The starting design was a 122-residue nanobody that sat with its CDR2 and CDR3 loops against a strand and the neighbouring helical surface of an archaeal sulfurtransferase of the TusA family. All structures and binding effects described here were inferred by computation, not observed in experiments.

Target: MSEVEIPKVGRITVDTVVDCSGMVCPRPQLEVKKAAIHLKPGEVAEVILTNPASVETVPKILQKTGCTLLGYIKEQGTFKLYFRKESITIR

Starting design: QVQLQESGGGLVQAGGSLRLSCTTSGFDSSDYTISWFRQAPGEEREFVGAINWYNDRTYYADSVKGRFTISRDNAKNTFYLQMNSLKTEDTAVYYCAAGELVRFKSRYYKYWGQGTQVTVSS

Predicted structure:
């Protein structure tokens, strides 16, 4: 599974999956931070979340780790967030 | 020290089935995602599938989806790749690899088995 079509964003290639389904705080934030640290610039991760609190906090963690949120898809209580590691650290 | 060993490869006719095993040691298998890759001669290692450490969710390459199934037995520290409806295109050396996340590219895995040959004849 390497390509995903995201509405209004287009077709992107996914390099890794951070599957946090069923996890509760703070586990998803920890896993996302770990994944972001190990991404190479330009790489994209798909984050799968089922906890509403995590949907609000995970993008904030991503911003602090030098990643850009590309978009997301909501499917029956599941959120798939897509973020890309930037080439330059964002302050 | 982390070790992985594949077994169960062999020669099988197209349409047949084969089950590969990946036995792990030196780490708690509940802390690692196990992925299967394969490599045909002259090609890069290609993602086959993975099982997520947290919830056992499985991921498959489109070329094997519906035909291959990954499972695990924690009591034996062993992961399985059940391969059904095999095609000649499935001929390759199959590797298991361990990492913290599901990654679709082989370069992200640092722990690898030695591989087991699967040959599918027509």
């Amino acid at each position: 599974m390497s390509e995903v079509e995201i509405p209004k964003v287009g077709r992107i290639t996914v390099d890794t999956v951070v599957d946090c389904s069923g996890m509760v705080c703070p586990r998803p934030q920890l896993e996302v931070k770990k994944a972001a640290i190990h991404l190479k610039p330009g790489e994209v991760a798909e984050v799968i979340l089922t906890n509403p609190a995590s949907v609000e906090t995970v993008p904030k963690i991503l911003q602090k780790t030098g990643c850009t949120l590309l978009g997301y898809i909501k499917e029956q209580g599941t959120f798939k967030l897509y973020f890309r590691k930037e080439s330059i650290t964002i302050r | 020290q982390v070790q992985l060993q594949e077994s169960g490869g062999g020669l099988v006719q197209a349409g047949g089935s084969l089950r590969l095993s990946c036995t792990t040691s030196g780490f708690d298998s509940s802390d690692y995602t196990i992925s299967w890759f394969r490599q045909a001669p002259g090609e890069e290692r290609e993602f086959v599938g993975a099982i997520n450490w947290y919830n056992d969710r499985t991921y498959y390459a489109d070329s094997v989806k519906g035909r291959f199934t990954i499972s695990r037995d924690n009591a034996k520290n062993t992961f399985y790749l059940q391969m059904n409806s095999l095609k000649t295109e499935d001929t390759a050396v199959y590797y298991c690899a361990a990492g913290e996340l599901v990654r679709f590219k082989s370069r992200y895995y640092k722990y690898w088995g030695q591989g087991t040959q699967v040959t599918v004849s027509s």

Residues were numbered sequentially along each chain, not by an antibody scheme. In the binder's CDR3, Val102 and Phe104 formed backbone hydrogen bonds with target Val17 and Asp15, Leu101 lay between strand and helix, and Arg107 and Tyr108 engaged target Glu43. In CDR2, Asn55, Arg57 and Tyr59 gathered around target Asp19, while Trp53 and Tyr54 rested on target Arg27 and Met23, respectively.

The first candidate, Y54M/R103N, replaced the CDR2 tyrosine that lay on target Met23 and the CDR3 arginine that lay on target Thr16. Its predicted effect, relative to the starting baseline, was to reduce binding. The binder could no longer be placed reliably on the target, so no new contacts could be described, and the loss could not be assigned to either substitution.

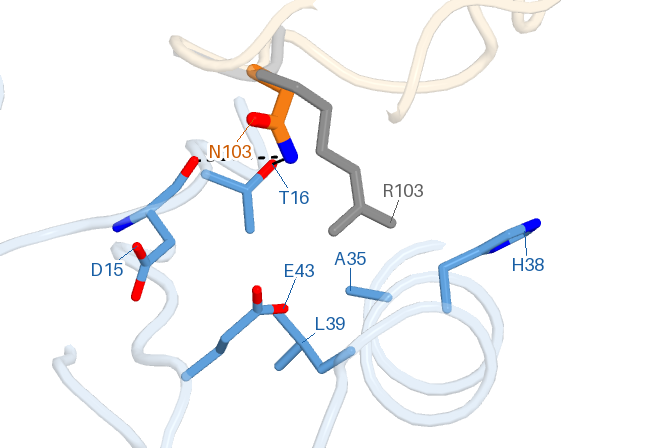
R103N is shown near target Thr16 and His38, with the old side chain in gray, the new one in orange and target residues in blue. In every panel, a dashed line is a polar contact in that particular model; only those that persist from model to model count as bonds in the text.

F104Y added a hydroxyl to the CDR3 ring that contacted target Met1, Ser2, Val14, Asp15 and Val17. When this substitution was made in the starting design, predicted binding went down. The modelled complex was too uncertain to show why.

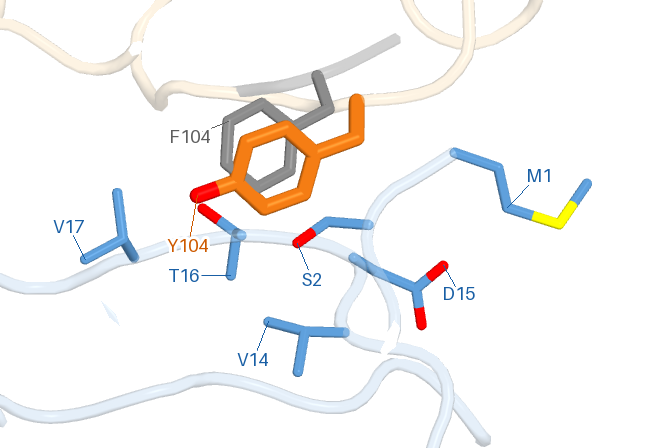
F104Y is shown with target Met1, Ser2 and Val14 through Val17.

R103H put a shorter, mostly neutral side chain in place of the arginine beside target Thr16. All told, this candidate was predicted to bind more weakly. No dependable binding geometry emerged, so a need for arginine's length or charge was only a possibility.

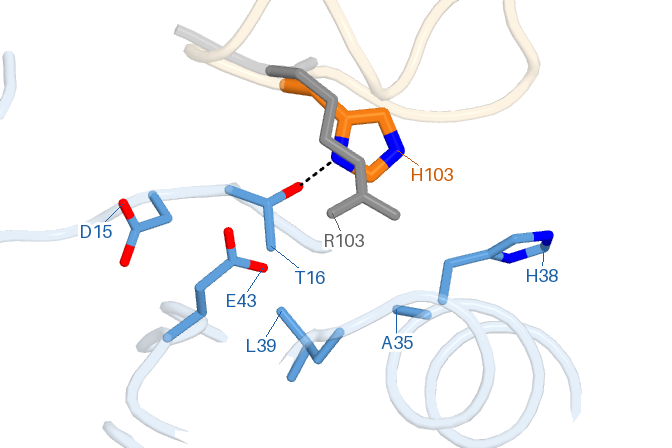
R103H is shown near target Thr16, Ala35 and His38.

L101F enlarged the CDR3 residue that touched Val18 on the target's strand and Ala35 on its helix. The computed effect was to improve binding. Phe101 kept both contacts and also reached target Thr16, Glu31 and Lys34. Elsewhere, binder Tyr108 gained contact with target Asp15, and binder Val102 lost a backbone hydrogen bond to target Thr16. The broad ring probably filled the space between strand and helix more completely than leucine, since even charged side chains offer nonpolar stems to lean against. This candidate became the baseline.

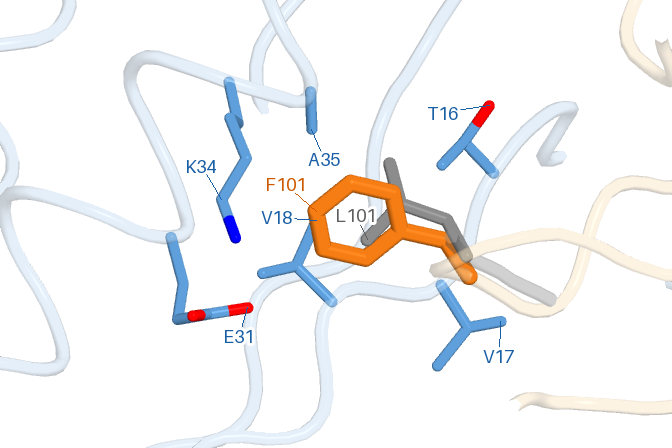
L101F is shown among target Thr16, Val18, Glu31, Lys34 and Ala35.

F104Y was then made on the new baseline, in which binder Phe104 lay against target Ser2, Val14, Asp15 and Val17. With this substitution, predicted binding stayed about where it was. Tyr104 retained those contacts and the backbone bond to target Asp15 and added target Met1, while binder Val102 settled against target Val17. The hydroxyl found no hydrogen-bond partner on the target, which may explain the lack of benefit. The contrast with the earlier F104Y result suggested that tolerance depended on the rest of the loop. The substitution was not kept.

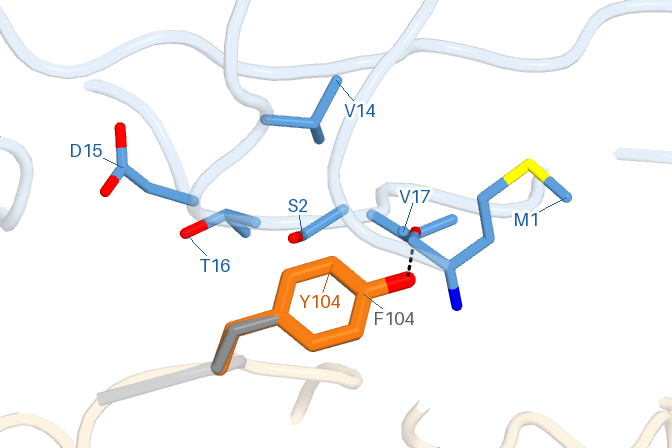
F104Y is shown beside target Met1, Ser2, Val14, Asp15 and Val17.

E100Q removed the charge from a CDR3 residue that only grazed target Lys34. Overall, the candidate was expected to bind much as the baseline did. Gln100 made no persistent target contact, although binder Arg103 gained a hydrogen bond to target Thr16. The glancing approach of opposite charges had apparently contributed little, and Glu100 was retained.

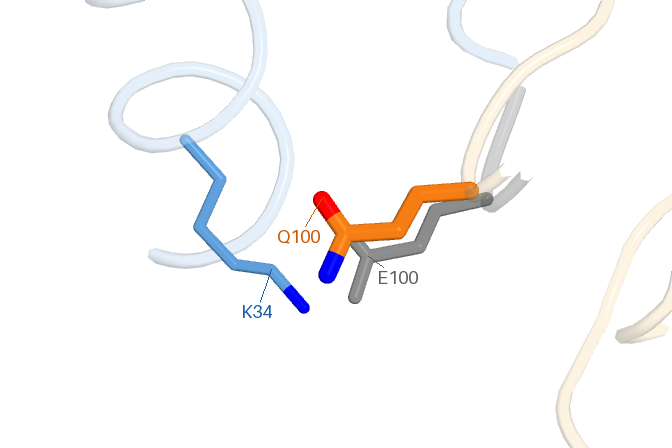
E100Q is shown with target Lys34.

W53Y/F104Y altered both loops. In the baseline, binder Trp53 only brushed target Met23 and Arg27, while binder Phe104 covered target Ser2, Val14, Asp15 and Val17. What the pair did to predicted binding was improve it. Tyr53 hydrogen-bonded to Arg27 and Glu31 on the target's helix, and Tyr104 reproduced the phenylalanine's contacts. Binder Tyr54 and Val102 also gained packing against target Arg27 and Val17, respectively. Because F104Y alone had been neutral on the same baseline, W53Y was the likely source of the gain. A tyrosine hydroxyl can both accept and donate hydrogen bonds, which suits a neighbouring arginine and glutamate. Both substitutions were carried forward.

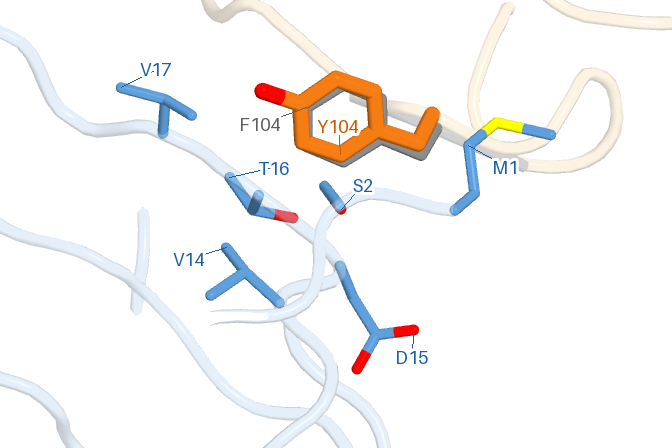
The F104Y part of W53Y/F104Y is shown with target Ser2, Val14, Asp15 and Val17.

F101L/R103F restored leucine where binder Phe101 touched target Thr16, Val18, Lys34 and Ala35, and placed a ring where binder Arg103 touched target Thr16. With both changes made, modelled binding fell. Leu101 no longer reached target Thr16, whereas Phe103 contacted both that residue and target His38. Among other shifts, binder Lys105 formed a salt bridge with target Glu43, against which binder Tyr108 no longer packed. The result agreed with the earlier preferences for Phe101 and Arg103, although the two effects could not be separated. The baseline stood.

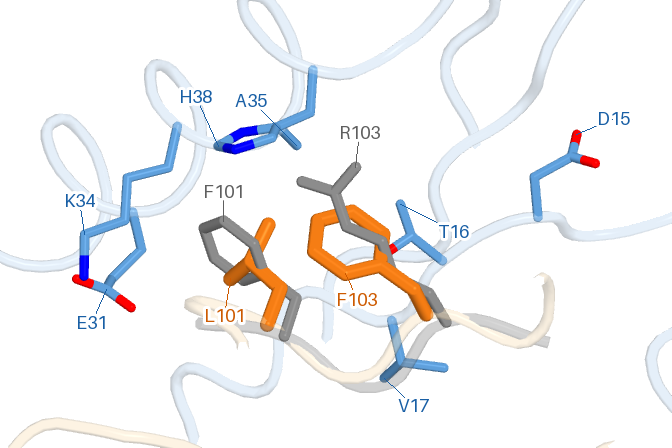
F101L/R103F is shown with target Thr16, Lys34, Ala35 and His38.

Y54R/K105V replaced a CDR2 ring lying over target Gly22, Met23 and Arg27, along with a CDR3 lysine that had no stable target contact. Taken together, these substitutions were predicted to weaken binding greatly. Arg54 still touched target Met23, formed a salt bridge with target Asp19 and bonded to the backbone of target Asp19 and Ser21, while Val105 remained unengaged. However, binder Tyr53 lost its hydrogen bonds to target Arg27 and Glu31. The Tyr54 ring may have held its neighbour in place, although an effect of valine on CDR3 could not be excluded. Neither change was kept.

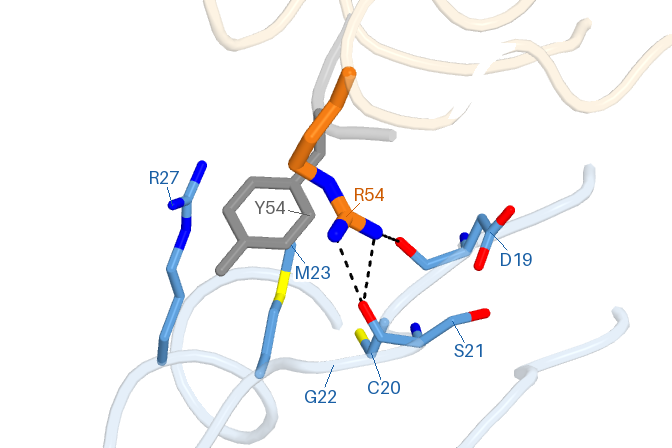
Y54R is shown with target Asp19, Ser21, Gly22, Met23 and Arg27.

R103H was made again, now in the baseline containing Tyr53, Phe101 and Tyr104, where the arginine still rested on target Thr16. Its computed effect was to reduce binding. His103 kept that contact and added a hydrogen bond to the same threonine, so the contacts did not explain the decline. Arginine's positive charge may have been useful near target Asp15 and Glu43, and it was retained.

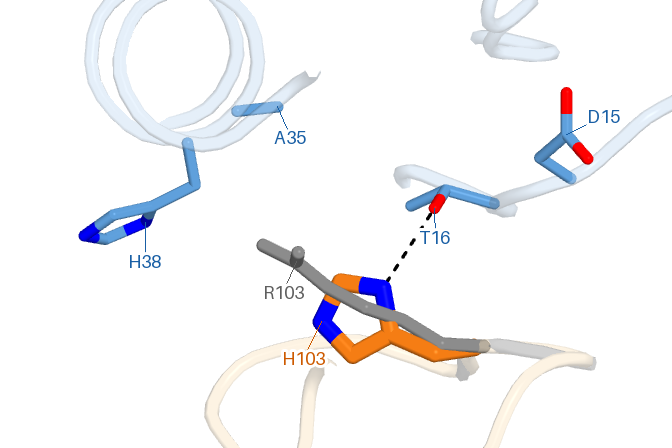
R103H is shown beside target Asp15, Thr16, Ala35 and His38.

D56G removed a CDR2 side chain that made no lasting contact with the target. When it was introduced, predicted binding stayed essentially level. Gly56 was likewise unengaged, suggesting that the interface needed no charge here and tolerated a more flexible residue. The baseline kept Asp56.

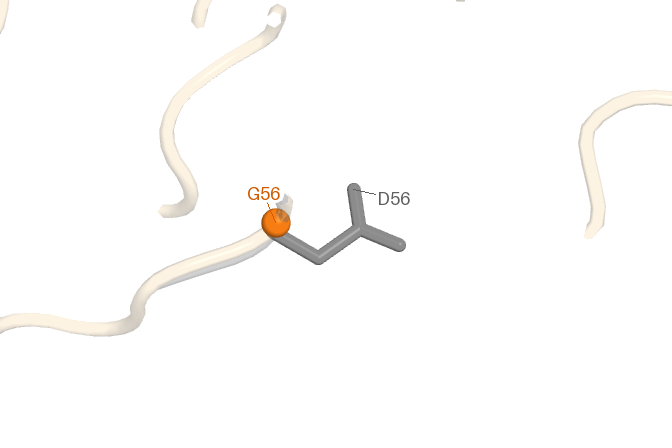
D56G is shown alone, with no target residue close enough to be drawn.

R57N shortened and neutralized the CDR2 residue that formed a salt bridge with target Asp19 and a hydrogen bond with target Ser21. All told, the candidate was predicted to bind more strongly. Asn57 replaced those interactions with a hydrogen bond to target Asp19. The contacts alone did not account for the gain, but a compact amide may have fitted the crowded surroundings of that aspartate more easily, with less flexibility to lose on binding. R57N joined the baseline.

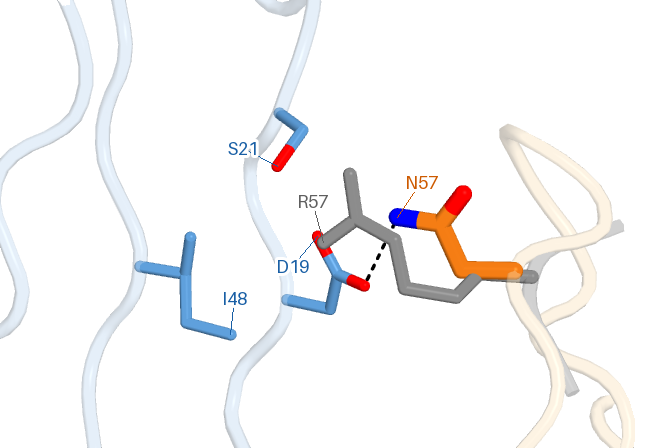
R57N is shown with target Asp19, Ser21 and Ile48.

Y104S kept a hydroxyl but removed the ring that lay against target Met1, Ser2, Val14, Asp15 and Val17. The modelled effect was a large reduction in binding. Ser104 preserved the backbone pairing with target Asp15 and added a side-chain bond to that backbone, but packed only against target Met1. Binder Phe101 also shifted from target Thr16 toward Glu31. A polar bond apparently could not replace the surface covered by the ring, and Tyr104 stayed.

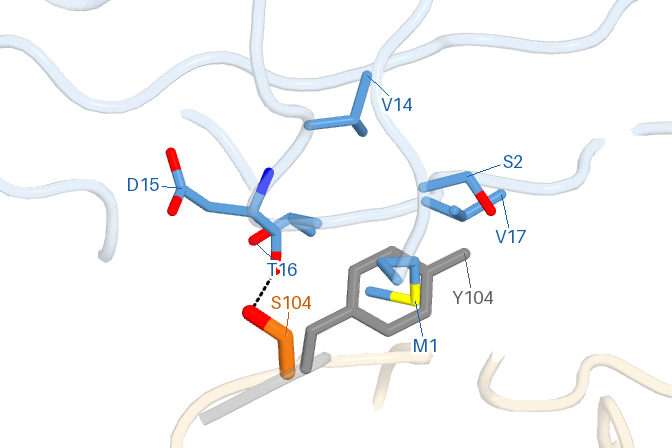
Y104S is shown with target Met1, Ser2, Val14, Asp15 and Val17.

Y108I exchanged a CDR3 tyrosine, which touched target Asp15 and Glu43 and hydrogen-bonded to the latter, for a branched nonpolar residue. With this change, expected binding went down. Ile108 made only marginal contact with target Glu43, and a new salt bridge from binder Lys105 to target Asp15 did not compensate. Isoleucine probably lacked the reach and the hydrogen-bond donor that suited this acidic patch. The baseline was unchanged.

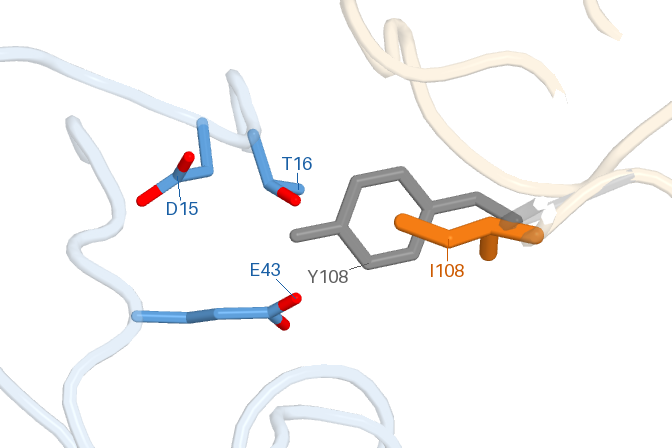
Y108I is shown with target Asp15, Thr16 and Glu43.

N52R/Y59A changed two CDR2 residues: Asn52 lay against target Asp19, and Tyr59 hydrogen-bonded to that aspartate while resting on target Val17. Overall, this candidate was predicted to bind far more weakly, and it was set aside. No reliable arrangement of the complex was obtained. Arginine may have crowded the site, and alanine could supply neither the ring nor the hydroxyl, but the share of each substitution was unknown.

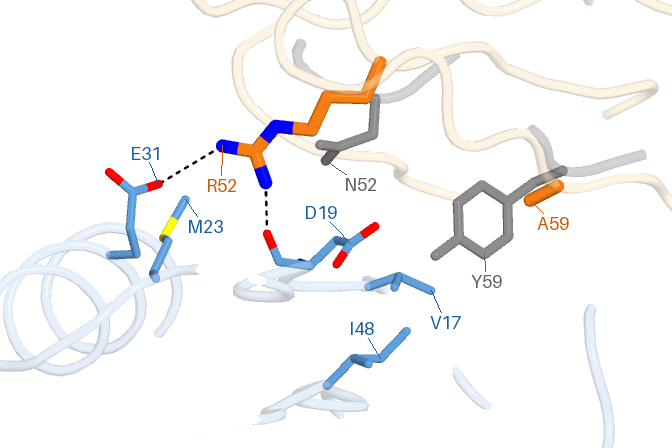
N52R/Y59A is shown with target Val17, Asp19, Met23, Glu31 and Ile48.

Y104H placed a smaller, more polar ring where the tyrosine met target Met1, Ser2, Val14, Asp15 and Val17. What it did to computed binding was reduce it sharply. His104 kept the backbone pairing with target Asp15 and bonded to the backbone of target Val14, but its packing shrank to target Ser2. As with serine, the likely cause was lost coverage of a partly hydrophobic patch, for which aromatic character alone seemed insufficient. Tyr104 was retained.

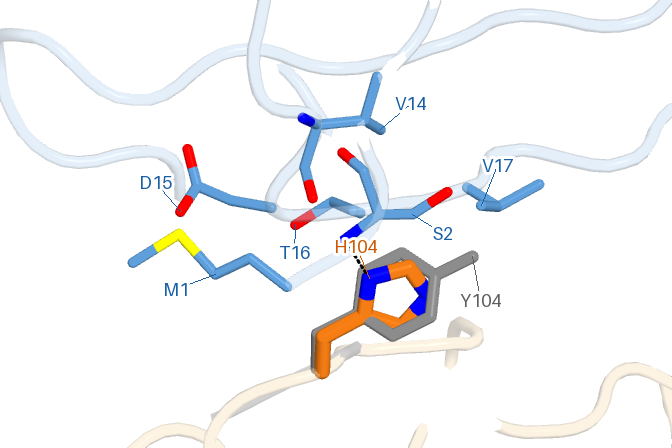
Y104H is shown among target Met1, Ser2 and Val14 through Val17.

Y53W/F101G replaced the tyrosine bonded to target Arg27 and Glu31 and removed the ring touching target Thr16, Val18, Lys34 and Ala35. When both substitutions were made, predicted binding dropped steeply. Trp53 lay against target Met23 and Arg27 without the former hydrogen bonds, Gly101 scarcely reached target Val17, and binder Tyr54 lost contact with target Arg27. Both the missing hydroxyl and the vacated space between strand and helix probably contributed, although neither was isolated here. The candidate was not adopted.

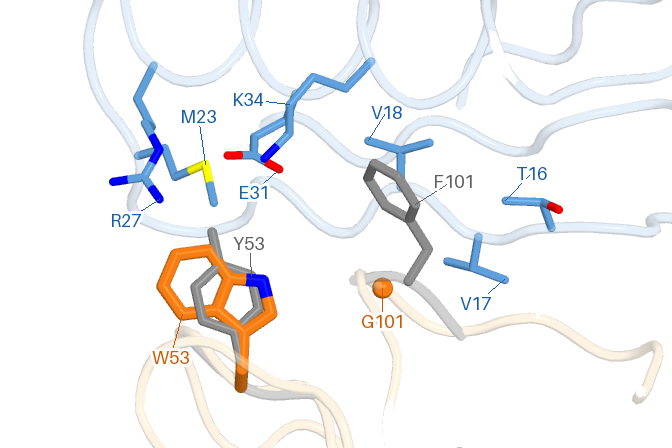
Y53W/F101G is shown with target Thr16, Val18, Met23, Arg27, Glu31 and Lys34.

The best design overall was W53Y/R57N/L101F/F104Y. It was predicted to bind far better than the starting design, and its interface was modelled with confidence.

Final design: QVQLQESGGGLVQAGGSLRLSCTTSGFDSSDYTISWFRQAPGEEREFVGAINYYNDNTYYADSVKGRFTISRDNAKNTFYLQMNSLKTEDTAVYYCAAGEFVRYKSRYYKYWGQGTQVTVSS

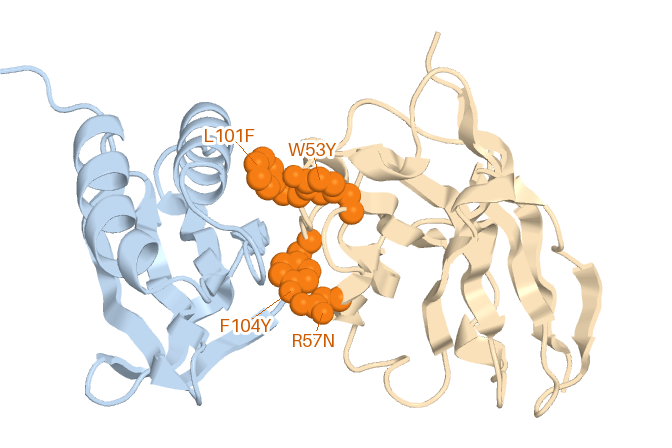
The final complex is shown with the target in pale blue, the binder in pale orange and the side chains that differ from the start as orange spheres.

The predictions favored a binder whose CDR3 backbone paired with target Asp15 and Val17, flanked by large aromatic side chains. Phenylalanine at binder position 101 bridged the target's strand and helix, and phenylalanine or tyrosine at 104 covered the patch around target Val14 and Val17. Arginine was preferred at binder position 103, beside target Thr16, and tyrosine at 108, where it joined binder Arg107 in engaging target Glu43. In CDR2, the favored arrangement had Tyr53 bonding to target Arg27 and Glu31, Tyr54 resting on target Met23 and Arg27, and the neutral polar residues Asn52, Asn55, Asn57 and Tyr59 surrounding target Asp19. Binder positions 56 and 100 tolerated the substitutions tried.

The predictions disfavored smaller side chains at binder positions 101 and 104, replacement of Arg103, and isoleucine at 108. Candidates that brought arginine near target Asp19 also fared poorly, though each carried a second substitution. Across the interface, new hydrogen bonds and salt bridges did not make up for the loss of a well-seated aromatic ring.